# An antibody Fv against a fungal RING-type domain

An arginine on a helix of the target, a RING-type domain-containing protein from Agaricomycetes incertae sedis, lay against both chains of the starting antibody Fv. Beside it were another arginine, a tryptophan and the nonpolar residues of neighbouring loops. All structures and binding outcomes described here were computed, and none was measured in an assay.

Target sequence: MVQDILGPASPGAQGGAAPAGGADDEAATALQGRIEMQRRRVTKDGRVKLKLTLLGAVVDKCGICLSQFKDRDEAMLGPKCQHAYHDRCLRRWLAMNRTCPICREALSLGEE

Starting heavy and light variable domains: VH: EVKLVESEGGLVQPGSSMKFSCTASGFTFSDYWMAWVRQVPGKGLEWVANINPNSIFIDYLDSLKSRFIISRDNAKNILYLQMSSLKSEDTATYYCARLNFEFDLLYWGQGTTLTVSS VL: DIVMTQSQKFMSTSVGDRVSVTCKASQNIDDFLAWYQQKPGQSPKALIYSATSRHSGVPDRFTGSGSGTDFTLTINNVQSEDLAYFCQQGLGFTFTFGGGTKLEIK

Residues were numbered sequentially along each chain, and binder residues are marked heavy or light. Each variant was built on, and compared with, the best design so far, termed the template.

## The light chain along the target helix

The first substitution, light L91N, replaced a CDR-L3 leucine that rested against target Ala95 and Met96. Relative to the template, predicted binding deteriorated sharply. No reliable pose emerged, plausibly because a short polar amide was a poor cover for this nonpolar patch.

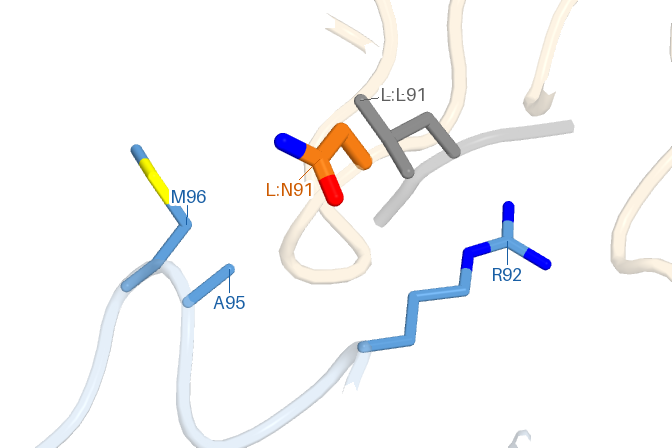
Light L91N near target Arg92, Ala95 and Met96, with the old side chain gray, the new one orange and target residues blue. Throughout, dashed lines are the polar contacts of just the one model drawn; only those that persist from model to model count as bonds in the text.

Light D31V removed the CDR-L1 aspartate that formed a salt bridge with target Arg88. The result was a large fall in predicted binding. The complex could not be modelled with confidence, and valine had presumably left the arginine short of a charged partner.

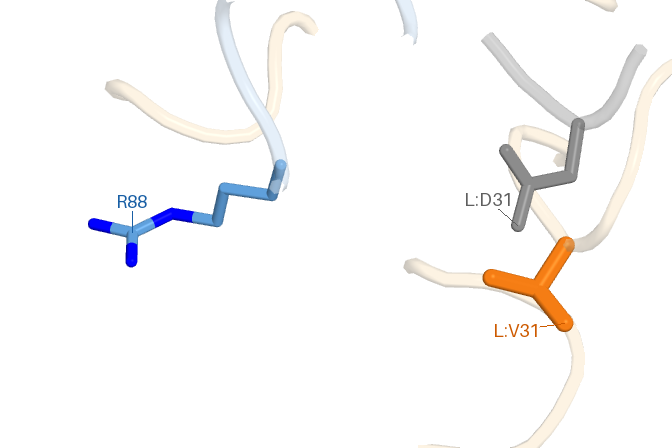
Light D31V beside target Arg88.

Light S50R/G92M changed a serine hydrogen-bonded to target Arg88 and a glycine whose backbone bonded to that of target Arg92. When the pair was introduced, predicted binding declined steeply. No dependable pose remained. The added arginine may have repelled target Arg88, or methionine may have crowded the close backbone contact, but the effects were not separated.

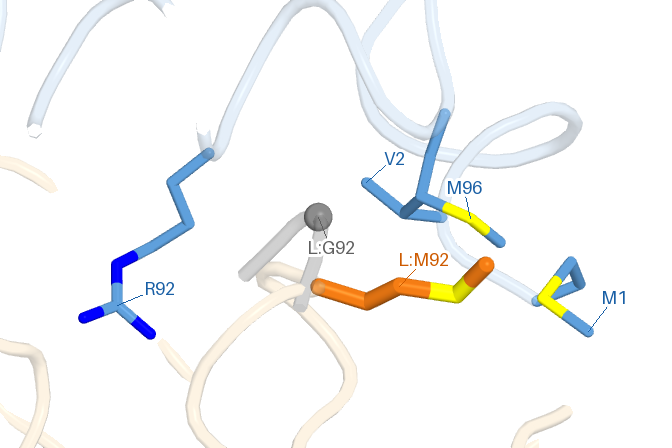
Light G92M, laid onto the template pose, with target Met1, Val2, Arg92 and Met96.

## The surface around target Arg92 and Trp93

Heavy F57D/light G90R replaced a CDR-H2 phenylalanine lying on target Trp93 and Pro101, and a glycine whose backbone hydrogen-bonded to target Arg92. On this prediction, the pair would make binding much weaker. The pose was unresolved. Either a carboxylate on a nonpolar surface or a bulky cation beside an arginine could have been responsible.

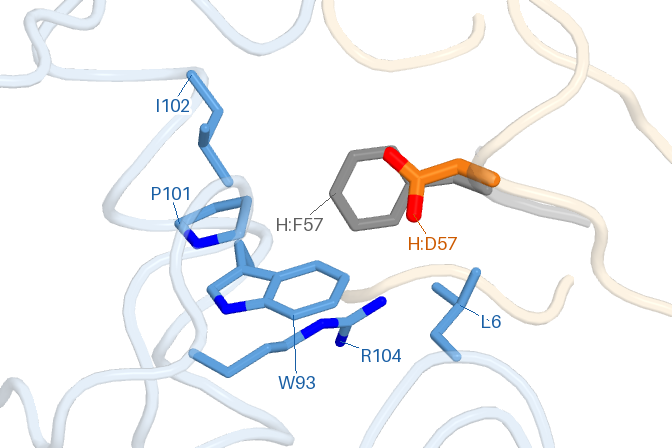
Heavy F57D, laid onto the template pose, near target Trp93, Pro101 and Arg104.

Light L91E returned to the leucine covering target Ala95 and Met96. This variant gave a large loss of predicted affinity. Like asparagine, glutamate yielded no credible pose, suggesting that the position needed a nonpolar side chain despite the positive charge nearby.

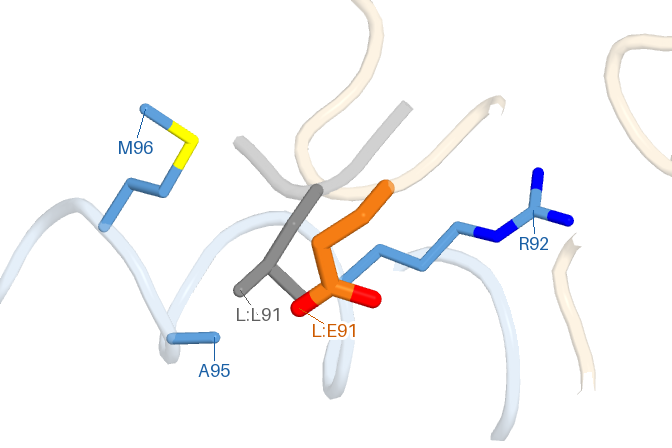
Light L91E with target Arg92, Ala95 and Met96.

Light F32W enlarged the CDR-L1 ring that lay against target Arg88 and Arg92. Taken alone, it might well bind far less tightly than the template, according to the prediction. The variant had no convincing placement on the target. Tryptophan often stacks well with arginine, so the larger ring may simply not have fitted here.

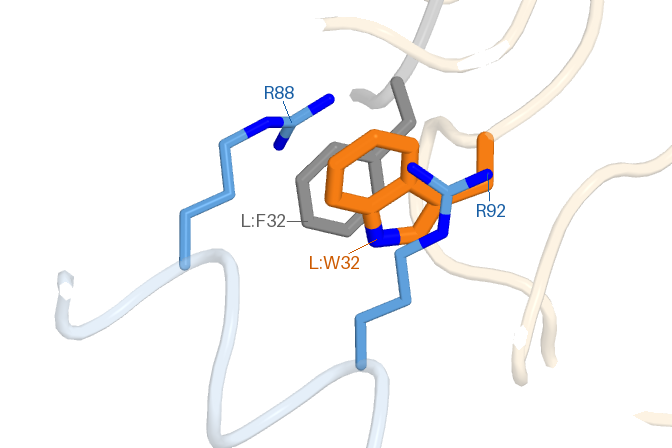
Light F32W beside target Arg88 and Arg92.

Heavy F57D/light F32W altered both the ring on target Trp93 and Pro101 and the ring against the arginines. Compared with the template, computed binding deteriorated severely. Again no pose could be trusted. Because light F32W had done this unaided, the variant revealed little about the aspartate.

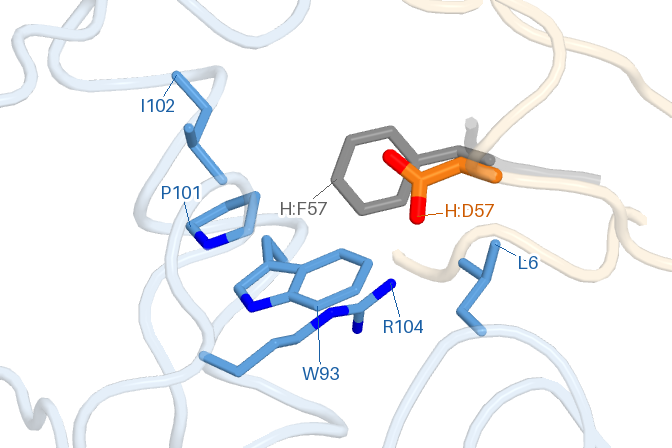
Heavy F57D, overlaid on the template pose, with target Leu6, Trp93 and Pro101.

Light F93Q replaced a CDR-L3 phenylalanine that nestled against target Ile64, Arg92 and Trp93. The upshot was much poorer predicted binding. No firm pose was found, probably because the amide could not replace the nonpolar packing that spanned the target's loop and helix.

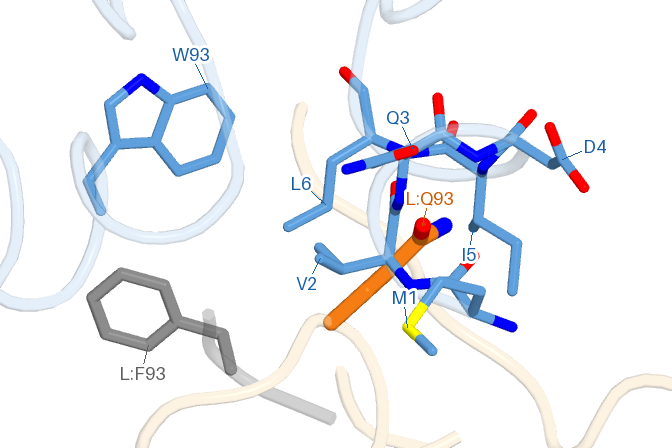
Light F93Q, laid onto the template pose, with target Met1 to Leu6 and Trp93.

Light F93K exchanged the same ring, with its contacts to target Ile64, Arg92 and Trp93, for lysine. Upon its introduction, modelled binding declined drastically. The pose was again indeterminate. Lysine would bring a positive charge close to target Arg92, although the result with neutral glutamine pointed to lost hydrophobic contact as the shared cause.

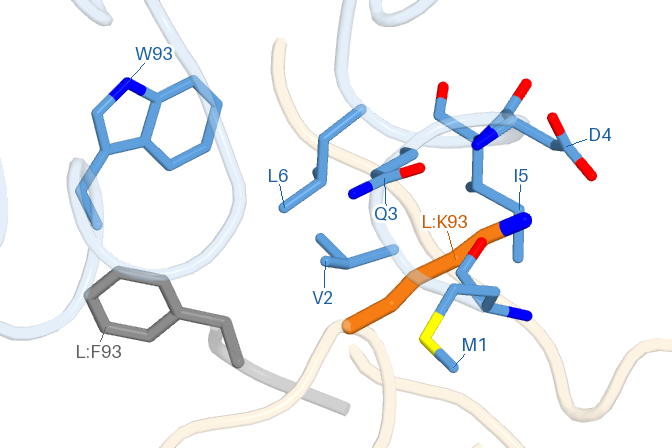
Light F93K, overlaid on the template pose, with target Met1 to Leu6 and Trp93.

## CDR-H2 and the target loops

Heavy F57L put leucine in place of the ring on target Trp93 and Pro101. On this prediction, it would make binding stronger, and the variant became the template. Leucine kept both contacts and also reached target Ile64, while heavy Phe101 lost touch with target Cys65. A branched nonpolar side chain seemed to fit this surface better than a flat ring.

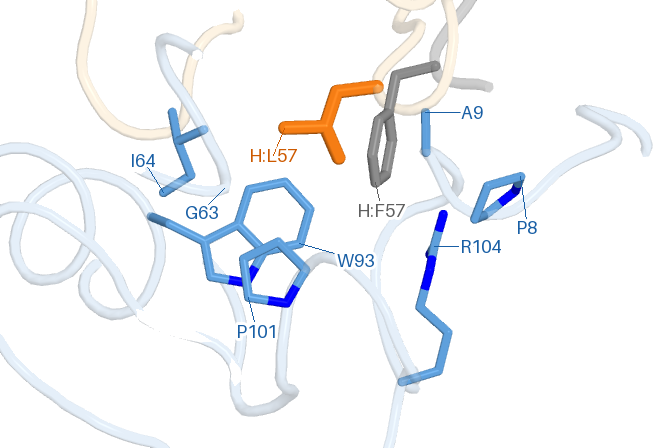
Heavy F57L among target Ile64, Trp93 and Pro101.

Heavy L57S/F103V shortened that leucine, then on target Ile64, Trp93 and Pro101, together with a CDR-H3 phenylalanine resting on target Arg92. A large loss of predicted affinity followed. The pose shifted: serine hydrogen-bonded to target Arg104 and the Pro101 backbone, while valine made no lasting contact. Heavy Trp33 moved from target Ile64 to Trp93, and heavy Pro53 and Asn54 left target Leu66. The new polar bonds apparently did not repay the lost packing, though neither substitution could be blamed individually.

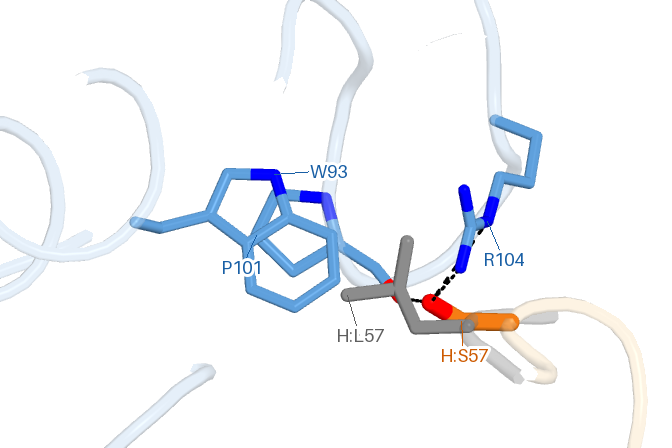
Heavy L57S with target Trp93, Pro101 and Arg104, the old binder laid onto the new pose.

Heavy D59M replaced an aspartate that only grazed target Ala9 and Pro11. By prediction, this variant might well bind more tightly than the template, which it therefore succeeded. Methionine brushed target Trp93, while heavy Phe103 gained contact with target Cys65 and light Phe93 with target Cys89. So faint a direct contact explained little, although removing a charge from the edge of a nonpolar patch may have helped.

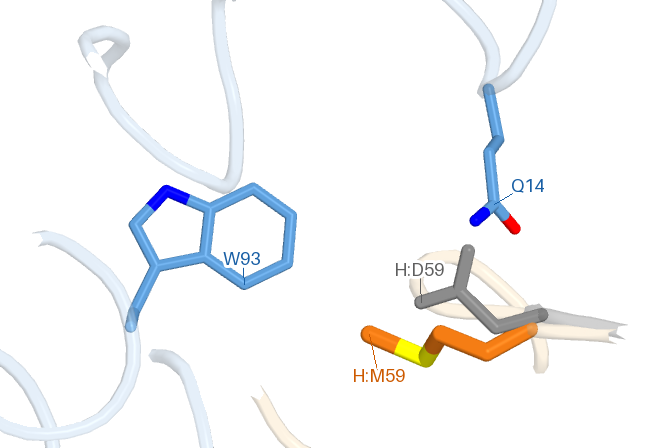
Heavy D59M with target Gln14 and Trp93, the old binder laid onto the new pose.

Heavy N52Q/light F93L changed an asparagine that skimmed target Gly63, Ile64 and Leu66, and the phenylalanine then contacting target Ile64, Cys89, Arg92 and Trp93. Relative to the template, predicted binding improved, and both substitutions were carried forward. The longer glutamine hydrogen-bonded to the backbone of target Gly63 and Ile64 and lay against Leu66. Leucine retained the ring's contacts except Cys89, consistent with light position 93 needing hydrophobicity more than aromaticity.

Elsewhere, heavy Glu102 regained a salt bridge with target Arg92, and heavy Phe103 met target Ile64 again. Heavy Leu57 left target Ile64 and Pro101, and light Ser50 lost its bond to target Arg88. The improvement could not be assigned to either substitution alone.

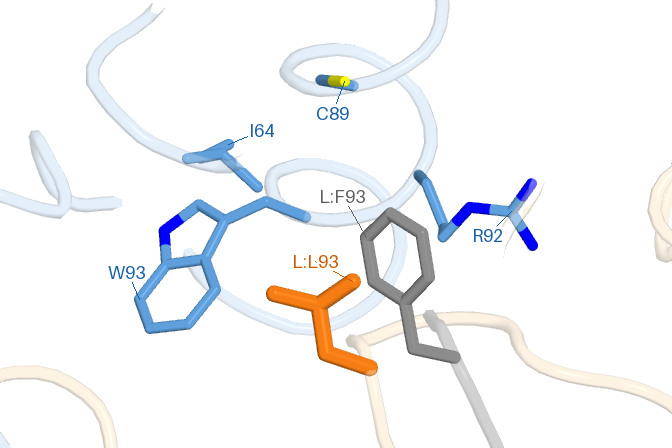
Light F93L among target Ile64, Cys89, Arg92 and Trp93.

Heavy I56V trimmed an isoleucine in marginal contact with target Ile5, Leu6 and Ala9. Predicted binding held about steady, and the template was retained. Valine made no persistent contact, the pose moved, and light Leu93 parted from target Ile64. The isoleucine's peripheral contacts had probably contributed little.

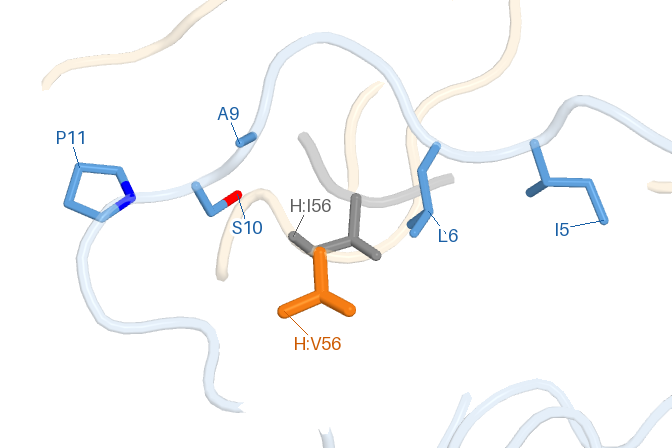
Heavy I56V near target Ile5, Leu6 and Ala9.

## CDR-H1 at target Ile64

Heavy W33L replaced a tryptophan that both packed against target Ile64 and hydrogen-bonded to its backbone. When it was introduced, predicted binding declined, and it was not kept. Leucine touched target Cys65 instead, and heavy Phe103 gained contact with target Cys89. These contacts apparently did not compensate for the indole's broad surface and hydrogen-bond donor.

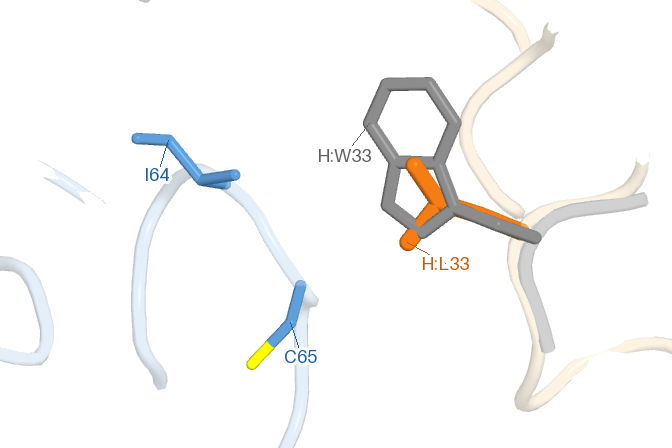
Heavy W33L beside target Ile64 and Cys65.

## The assembled interface

The best design carried heavy N52Q/F57L/D59M and light F93L. It had a confidently modelled interface and was predicted to bind far better than the starting Fv.

Final sequences: VH: EVKLVESEGGLVQPGSSMKFSCTASGFTFSDYWMAWVRQVPGKGLEWVANIQPNSILIMYLDSLKSRFIISRDNAKNILYLQMSSLKSEDTATYYCARLNFEFDLLYWGQGTTLTVSS VL: DIVMTQSQKFMSTSVGDRVSVTCKASQNIDDFLAWYQQKPGQSPKALIYSATSRHSGVPDRFTGSGSGTDFTLTINNVQSEDLAYFCQQGLGLTFTFGGGTKLEIK

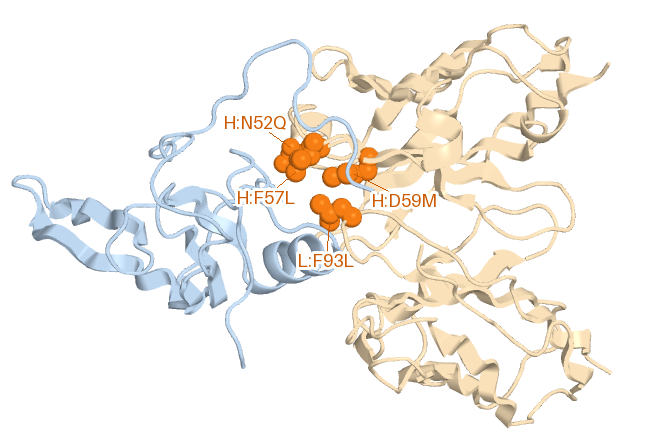
The final complex, with the target pale blue, the binder pale orange and side chains differing from the start as orange spheres.

Around target Arg88 and Arg92, the predictions favored carboxylates at light 31 and heavy 102, with phenylalanines at light 32 and heavy 103. The glycines at light 90 and 92 supplied backbone hydrogen bonds to target Arg92. Of these positions, only light 31 and 32 were varied individually.

The nonpolar surface was best matched by leucine at light 91 against target Ala95 and Met96, and by leucines at light 93 and heavy 57 with methionine at heavy 59 around target Trp93. The target's Gly63 to Leu66 loop suited side chains able both to pack and to donate hydrogen bonds to its backbone, namely heavy Trp33 and Gln52. Heavy 56 tolerated a smaller residue.

The predictions disfavored polar or charged residues at light 91 and 93, loss of the acid at light 31, a larger ring at light 32 and leucine at heavy 33. On the weaker evidence of combined substitutions, they also argued against new arginines near the target's own, bulk at the CDR-L3 glycines, small polar residues at heavy 57 and a shortened side chain at heavy 103.